A binder to this response regulatory domain-containing protein, from the Bacteroidota/Chlorobiota group, must cover a chemically mixed site. Nonpolar side chains on a helix and neighboring loops lie beside acidic residues and lysines, so hydrophobic surface has to be buried without leaving charges stranded. All structures and outcomes here are computed predictions, untested by experiment.

Target sequence: MGTENNPICLIEDNKAIRKMFGILLNKAGYQIQEFEDGKTAVEWLNSNTAKCIIVDILLPDMNGTEIMTAIRQHPDGDVVPIIAVTGFAHPSDREKYLALGFDDYISKPVDTTTFAKIVIQIIENKLAKK

Starting design, a 93-residue helical minibinder: DDIFQKIMKLAQLLKSLQYLFKQDISPEEFIKKVKKLLKKADKLLKEIKKDIPGDNEDEAELLADLEKQLNKYDRRLENVEKDLKEFEEEEKQ

Co-folded model of the target and the binder:
């Protein structure tokens, strides 16, 4: 019952970017739980369930790979889709992020017309693999 | 949506600038990279201001905040360039 309404966990330290991602995802029908740093996000995820986690690789306190590692240590941590947002979108970088445990990545600059569709697609692909 | 996309690109450029100011790199490399990003951001801001319709409060608020940030980084670069020039002149003496 509550899993359909579980929020997307958005981890982004830049206020403007965070607000804009929230606008795009809210318009697509998602509820958003926002964080500006990795530590508070990880603490929240200890006792809460997210539909998906979107994390910017560059954060002030933790890099996105450290956050992904912390999340994957939880009992259900392998189930939740984790999407990296990165400015390093060389083709070899995709293999790197997937090998680190991310489910996919979104390259910067983010295309605001396709962002929500890409997020939906990644979530659906992850759920289908179960 | 074209304007929203340009605002997103500007925000991403400014985040890149924020992190560049935290990196431990040579002053020459720093100035080169910062100038390149600032030129892109300044051009993009002018494009947004030219085309923004003005009836979306979220876009106006975002743009005003980003313009403040951009102006701050412009001034910081000017200060860094001034300090480096003074240092190089003192080294020649």
């Amino acid at each position: 019952m509550g899993t359909e309404n579980n929020p997307i966990c958005l981890i982004e330290d830049n206020k403007a970017i965070r607000k804009m991602f929230g606008i795009l995802l809210n318009k697509a029908g998602y509820q958003i739980q926002e964080f500006e740093d990795g530590k508070t996000a990880v603490e929240w995820l200890n006792s809460n369930t997210a539909k998906c986690i979107i994390v910017d690789i560059l954060l002030p306190d933790m890099n996105g790979t450290e956050i992904m590692t912390a999340i994957r240590q939880h009992p259900d941590g392998d189930v939740v889709p984790i999407i990296a947002v990165t400015g390093f979108a060389h083709p070899s970088d995709r293999e790197k992020y997937l090998a680190l445990g991310f489910d996919d990545y979104i390259s910067k600059p983010v295309d605001t017309t396709t962002f929500a569709k890409i997020v939906i697609q990644i979530i659906e692909n992850k759920l289908a693999k179960k | 949506d074209d304007i929203f996309q340009k605002i997103m690109k500007l925000a991403q450029l400014l985040k890149s600038l924020q992190y560049l100011f935290k990196q431990d790199i040579s002053p020459e490399e720093f100035i080169k990279k910062v100038k390149k990003l600032l030129k892109k951001a300044d051009k993009l801001l002018k494009e947004i201001k030219k085309d923004i319709p003005g009836d979306n409060e979220d876009e106006a608020e975002l743009l005003a905040d980003l313009e403040k940030q951009l102006n701050k980084y412009d001034r910081r670069l000017e200060n860094v360039e001034k300090d480096l020039k003074e240092f190089e002149e003192e080294e020649k003496q």

The binder meets the target with its first and third helices. Every mutation is in the binder, and each mutant is made from, and compared with, the running best, initially the starting design.

## Mutant 1

With Ile7Phe and Lys9Trp, both in helix 1, the design is expected to be a weaker binder. Ile7 packs against target Met20, which Phe7 only grazes. Trp9 improves on the lysine's marginal contact with target Pro109 and hydrogen-bonds to the backbone of target Val110. These gains may not offset the poorer fit at position 7, and neither mutation is kept.

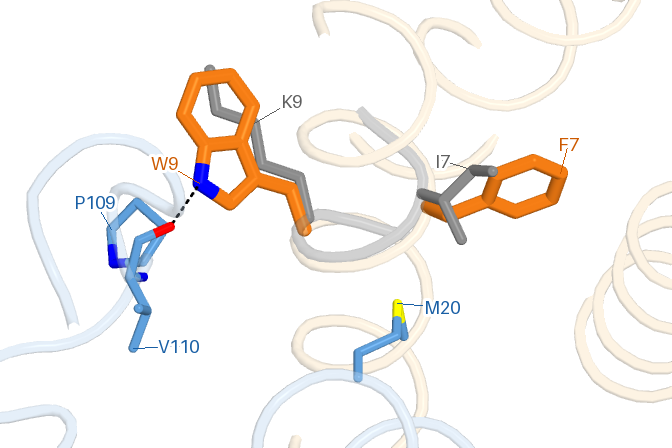
Lys9Trp and Ile7Phe near target Met20, Pro109 and Val110, with old side chains gray, new ones orange and target residues blue. The close-ups each come from a single predicted structure, whose polar contacts are dashed; the description keeps to bonds found in a majority of the models.

## Mutant 2

Gln12Thr in helix 1 and Leu62Ile in helix 3 give what is expected to be a stronger binder. Position 12 moves from target Ile17 to target Lys108 and Pro109, while position 62 keeps target Met20 and trades Ala16 for Lys19. Binder Met8, Lys9 and Leu66 gain packing on target Val110, Pro109 and Ala16, respectively, although binder Gln5 leaves target Asp111. The two β-branched residues may seat the helices more snugly, and both enter the running best.

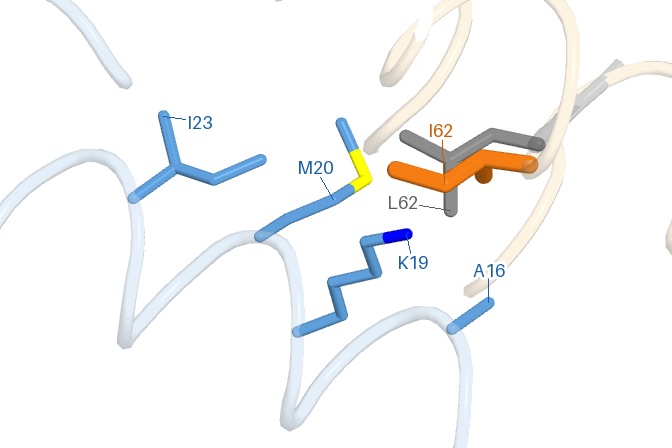
Leu62Ile beside target Ala16, Lys19, Met20 and Ile23.

## Mutant 3

A much weaker binder is expected from Phe4Leu, Asp58Gly and Ile62Trp, and no reliable complex is predicted. In the running best, Phe4 in helix 1 covers target Met20, Ile23, Leu24 and Thr112, while Asp58 in helix 3 forms a salt bridge with target Lys19. Shrinking the first, stripping the second and crowding Ile62's site with tryptophan could each contribute.

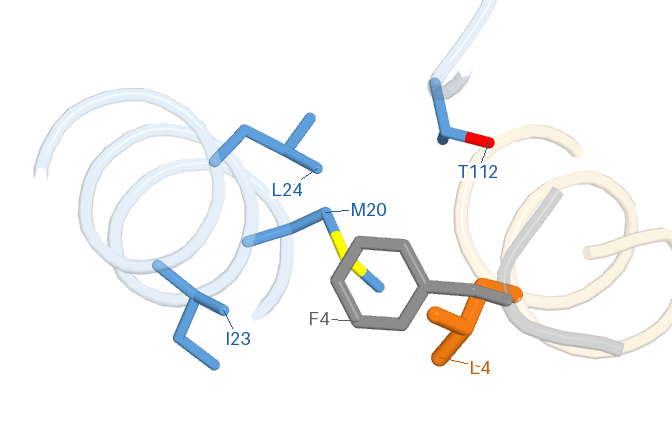
Phe4Leu with target Met20, Ile23, Leu24 and Thr112.

## Mutant 4

The mutant carrying Gln18Leu, Lys22Arg and Asp58Asn is expected to be a weaker binder. Positions 18 and 22 in helix 1 only brush the target, before and after. Asn58 still packs on target Ile23 but loses both packing and the salt bridge with target Lys19, making the missing negative charge the likeliest cause.

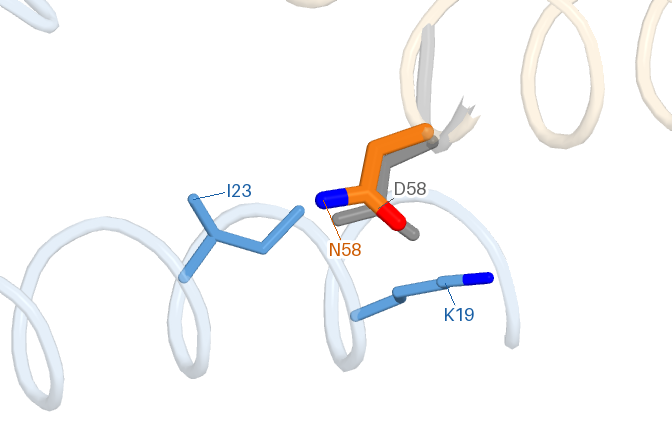
Asp58Asn next to target Lys19 and Ile23.

## Mutant 5

Phe4Tyr and Ile7Leu leave expected binding about the same. Tyr4 retains all of the phenylalanine's partners, and Leu7 packs on target Met20 as isoleucine does. The patch appears to accept substitutes that preserve an aromatic ring at 4 and an aliphatic chain at 7. The running best is unchanged.

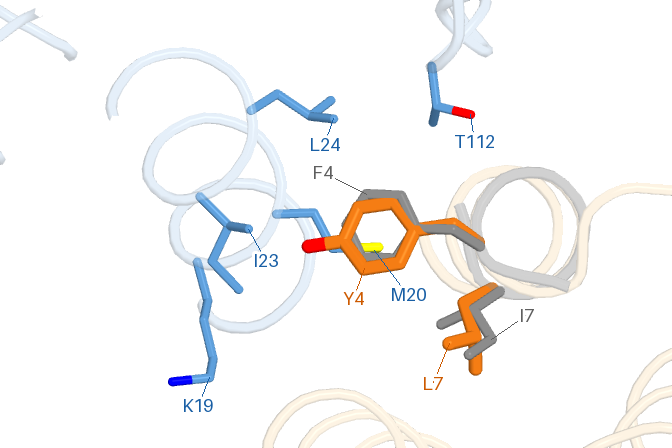
Phe4Tyr and Ile7Leu among target Lys19, Met20, Ile23, Leu24 and Thr112.

## Mutant 6

Together, Asp1Met, Phe4Leu and Asp58Asn are expected to make a much weaker binder. The N-terminal residue has no stable target contact in either form. Leu4 keeps target Met20 and Thr112 but no longer reaches Ile23 or Leu24, and Asn58 loses target Lys19 and nearly all contact with Ile23. The drop exceeds that of mutant 4, which shares Asp58Asn, suggesting an added cost for losing the ring.

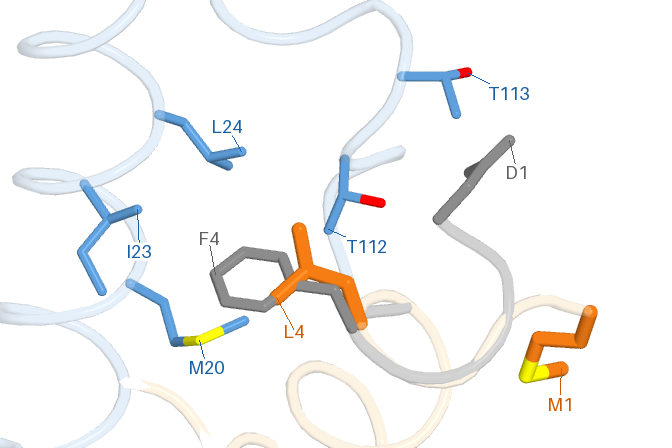
Phe4Leu and Asp1Met, shown with target Met20, Ile23, Leu24, Thr112 and Thr113.

## Mutant 7

Asn56Asp, in a loop, and Glu86Asn, in helix 3, produce no clear change in expected binding. Neither position holds a contact with the target before or after, which probably explains why these charge changes matter little. They are not retained.

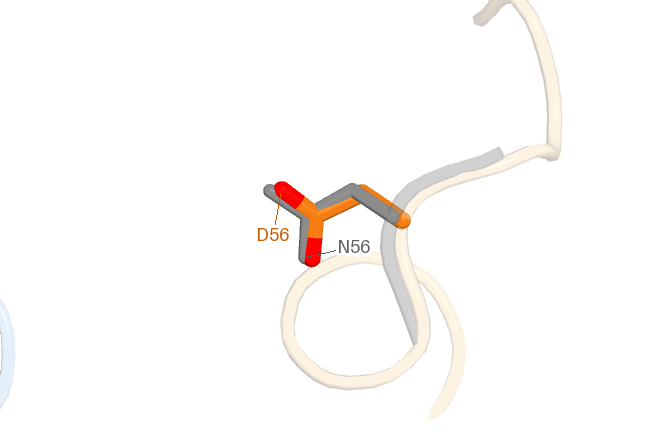
Asn56Asp, with no target residue near enough to draw.

## Mutant 8

With Met8Ala and Gln18Gly in helix 1, a much weaker binder is expected. Met8 spreads its flexible, nonpolar chain across target Met20, Phe21, Val110 and Thr112, whereas Ala8 reaches only Met20. Binder Ile7 also loses that methionine. Gly18 gives up only a faint contact, so the vacated hydrophobic space is the more plausible cause, though glycine may also loosen the helix.

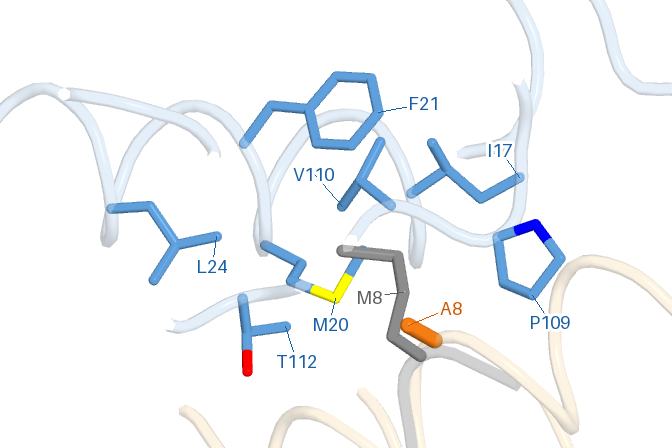
Met8Ala amid target Ile17, Met20, Phe21, Leu24, Pro109, Val110 and Thr112.

## Mutant 9

Ile7Pro, Ala11Lys and Tyr19Arg are expected to yield a much weaker binder, for which no dependable binding mode emerges. The original helix 1 residues pack on target Met20, Ile17 and Leu58, respectively. Proline interrupts helical hydrogen bonding, and the other two mutations put long, positive side chains against nonpolar partners, so any of the three could be responsible.

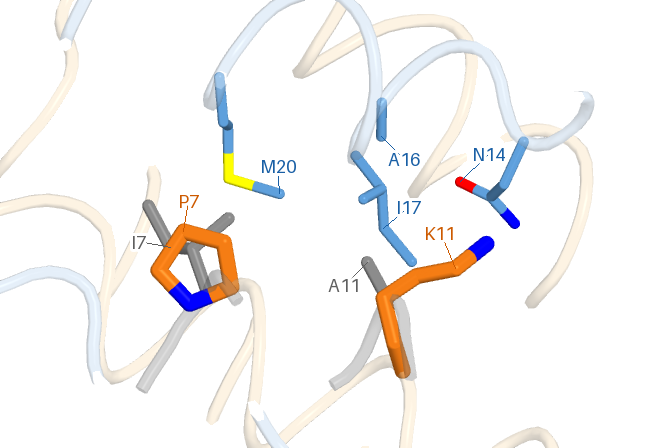
Ala11Lys and Ile7Pro near target Asn14, Ala16, Ile17 and Met20.

## Mutant 10

Expected binding holds steady with Lys9Val, Ile48Val and Leu63Met. Val9 packs on target Pro109 just as Lys9 does, suggesting that this contact needs some hydrocarbon but no charge. Position 48 in helix 2 and position 63 in helix 3 make no lasting target contact. The running best stays as it is.

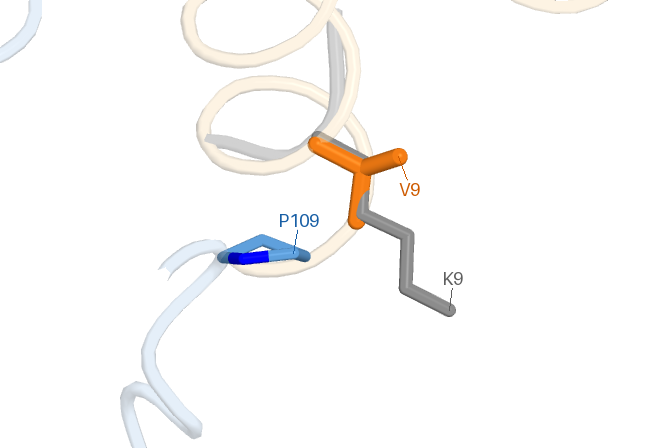
Lys9Val beside target Pro109.

## Mutant 11

The combination of Met8Ser and Ala11Phe is expected to be a much weaker binder. Ser8 replaces methionine's broad packing with a hydrogen bond to the backbone of target Val110. Phe11 keeps target Ile17 and adds Glu12, Asn14 and Lys108, while binder Tyr19 loses target Leu58. A ring pressed among polar residues may displace the helix, and the new hydrogen bond seems a poor exchange for buried nonpolar surface.

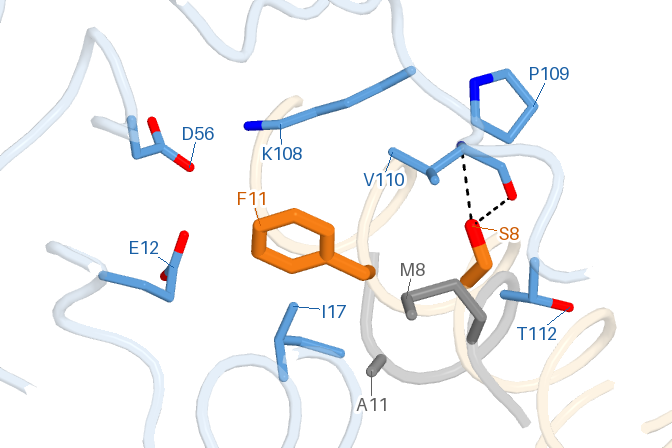
Met8Ser and Ala11Phe with target Glu12, Ile17, Asp56, Lys108, Pro109, Val110 and Thr112.

## Mutant 12

Ser16Gln, Leu63Met and Asp65Phe are expected to make a stronger binder. None of the original residues has a stable target contact. Now Gln16 in helix 1 reaches target Phe88, Phe65 in helix 3 lies against target Lys15 and Ala16, and binder Glu61 adds packing on target Lys19. Met63 makes no contact, so the gain probably comes from the longer reach at 16, the ring at 65, or both. All three join the running best.

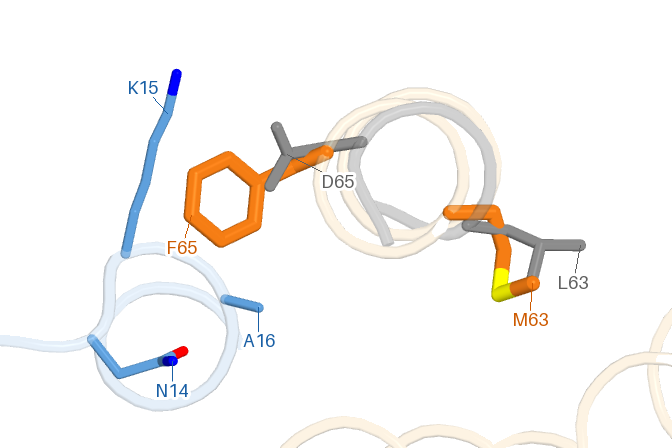
Asp65Phe and Leu63Met near target Asn14, Lys15 and Ala16.

## Mutant 13

Tyr19His, Asn79Lys and Glu89Pro give a design expected to bind about as well as the running best. His19 preserves tyrosine's packing on target Leu58 and adds Phe88, and binder Gln69 gains a hydrogen bond to target Asn14. The two helix 3 mutations lie off the interface. The added contacts bring no evident benefit, and nothing is carried forward.

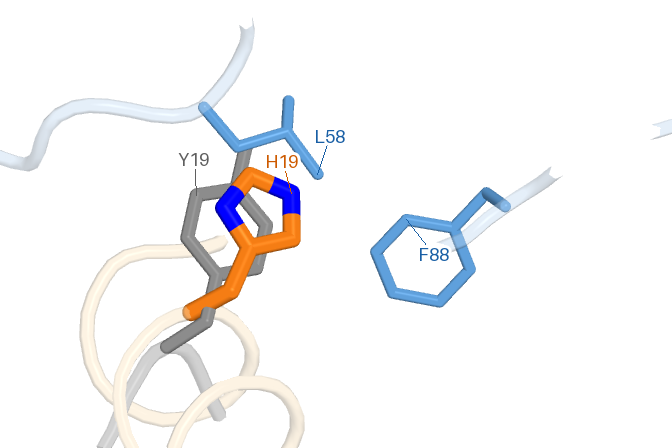
Tyr19His beside target Leu58 and Phe88.

## Mutant 14

A weaker binder is expected from Gln5Arg and Gln18Asn in helix 1. Gln5 hydrogen-bonds to the backbone of target Val110 and Thr112 and to the Thr112 side chain, whereas Arg5 merely skims target Asp111, Thr112 and Thr113. Asn18 loses only marginal contacts, and binder Met8 gains target Ile17. The likely cost is the glutamine amide, which can both donate and accept hydrogen bonds along this loop.

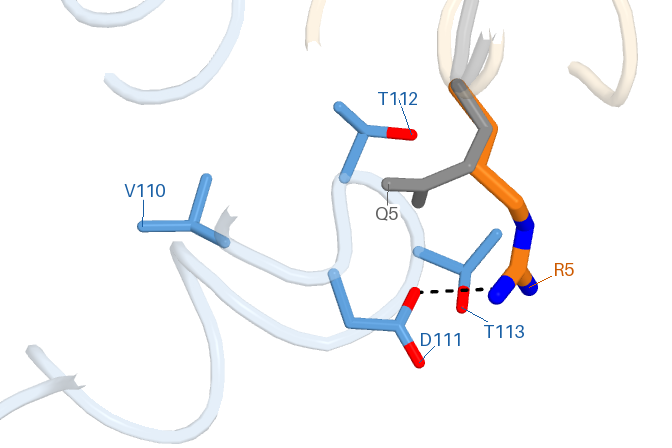
Gln5Arg along target Val110, Asp111, Thr112 and Thr113.

## Mutant 15

Combining Gln5Arg, Ala11Phe and Gln69Lys is expected to give a much weaker binder, with no credible docked structure. Gln69 in helix 3 only grazes target Asn14 in the running best. Losing the Gln5 hydrogen bonds while forcing a ring into alanine's place against target Ile17 is a plausible explanation, consistent with mutants 14 and 11.

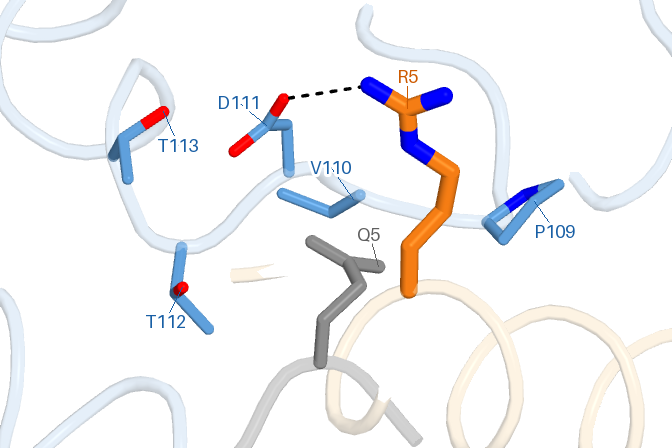
Gln5Arg with target Pro109, Val110, Asp111, Thr112 and Thr113.

## Mutant 16

Tyr19His, Phe65Tyr and Val80Thr leave expected binding essentially unchanged. His19 maintains contact with target Leu58, Tyr65 maintains contact with target Lys15 and Ala16, and position 80 in helix 3 remains off the interface. Both sites appear to tolerate a more polar ring, but the running best is not replaced.

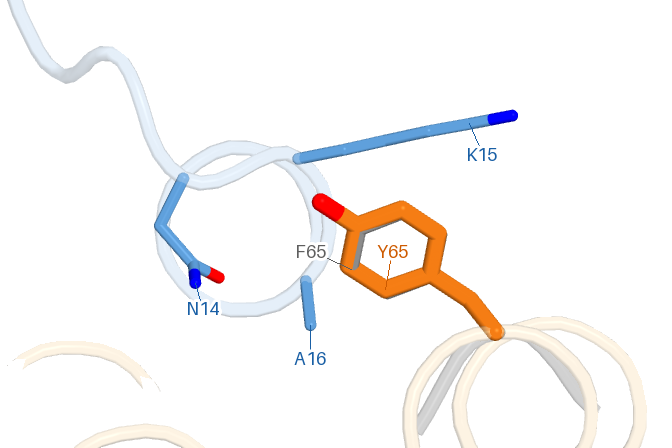
Phe65Tyr next to target Asn14, Lys15 and Ala16.

## Mutant 17

With Tyr19Arg, Phe65Tyr and Leu66Arg, the design is expected to be a much weaker binder, and its position on the target is unresolved. Because mutant 16 tolerates Tyr65, suspicion falls on the arginines. They replace packing partners of target Leu58 and Ala16, and Arg66 in helix 3 may also be repelled by nearby target lysines.

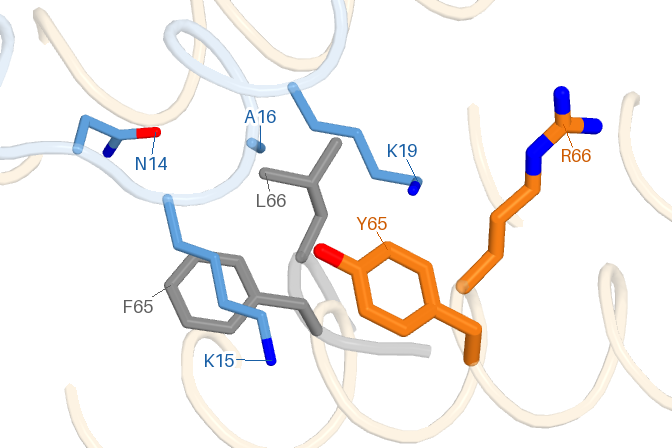
Phe65Tyr and Leu66Arg, laid onto the earlier design's pose, with target Asn14, Lys15, Ala16 and Lys19.

## Mutant 18

Little change in binding is expected from Tyr19His and Glu78Lys. His19 again packs on target Leu58, and position 78 in helix 3 has no stable target contact with either charge. Binder Gln16 loses target Phe88 without an apparent penalty, hinting that this contact is dispensable. Neither mutation is adopted.

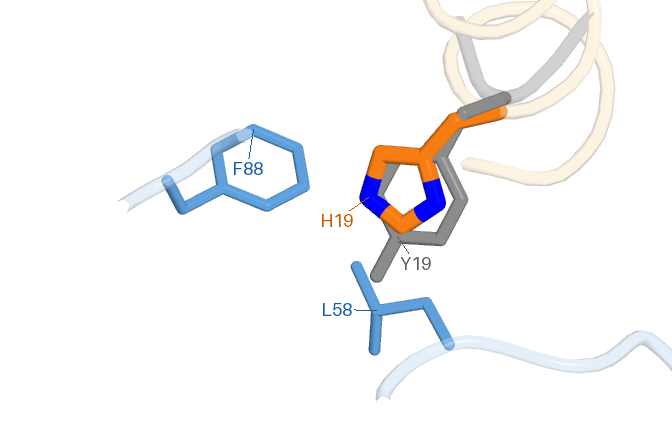
Tyr19His shown with target Leu58 and Phe88.

## Mutant 19

Ala11Gly, Glu61Gln and Leu66Met are expected to produce a much weaker binder. Gly11 exchanges packing on target Ile17 for a backbone hydrogen bond to target Asn14. Gln61 loses the packing and salt bridge with target Lys19, while Met66 keeps target Ala16. Other contacts shift: binder Lys15, Gln16 and Asp58 lose packing on target Ile17, Phe88 and Lys19, respectively, and binder Met8, Lys15 and Ile62 gain target Ile17, Asn14 and Ala16. The missing methyl group and charge may both unsettle the interface.

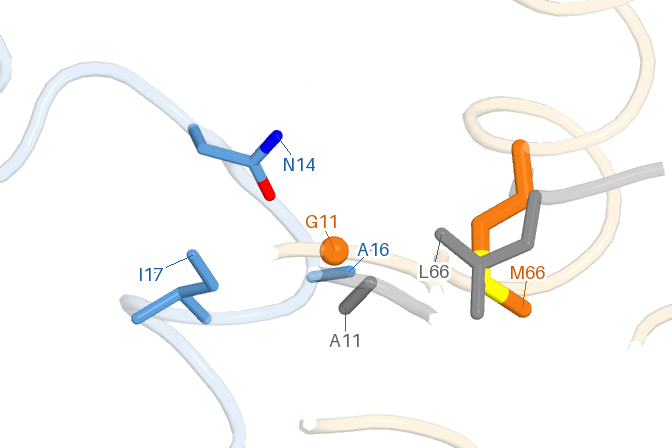
Ala11Gly and Leu66Met near target Asn14, Ala16 and Ile17.

## What the predictions favor

The best design overall is mutant 12, which carries Gln12Thr, Ser16Gln, Leu62Ile, Leu63Met and Asp65Phe. Its interface is confidently predicted, and it is expected to be a stronger binder than the starting design.

Final sequence: DDIFQKIMKLATLLKQLQYLFKQDISPEEFIKKVKKLLKKADKLLKEIKKDIPGDNEDEAEIMAFLEKQLNKYDRRLENVEKDLKEFEEEEKQ

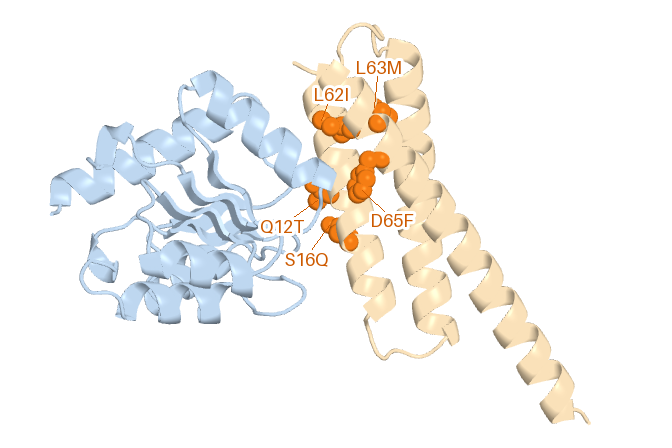
The whole final complex, with the target pale blue, the binder pale orange and side chains that differ from the start as orange spheres.

Since mutations come in groups, individual preferences are inferences. The predictions favor a hydrophobic center built around target Met20: an aromatic ring at binder position 4, isoleucine or leucine at 7, and a long nonpolar chain such as methionine at 8. Alanine suits position 11 against target Ile17. Thr12 and Ile62 are favored as a pair, and a ring at 65 extends coverage to target Lys15 and Ala16. Tyrosine or histidine serves at 19, against target Leu58.

Around this center, the predictions favor Gln5 for hydrogen bonds to the target loop at Val110 and Thr112, and acidic residues at 58 and 61 for target Lys19. Binder Lys15, never mutated, forms salt bridges with target Glu12, Asp13 and Asp56, although it lies close to the like charge of target Lys108.

The changes to avoid, by these predictions, are smaller side chains at binder positions 4 and 8, bulky residues or glycine at 11, proline within helix 1, neutral replacements for the two acids, and arginine at 5, 19 or 66.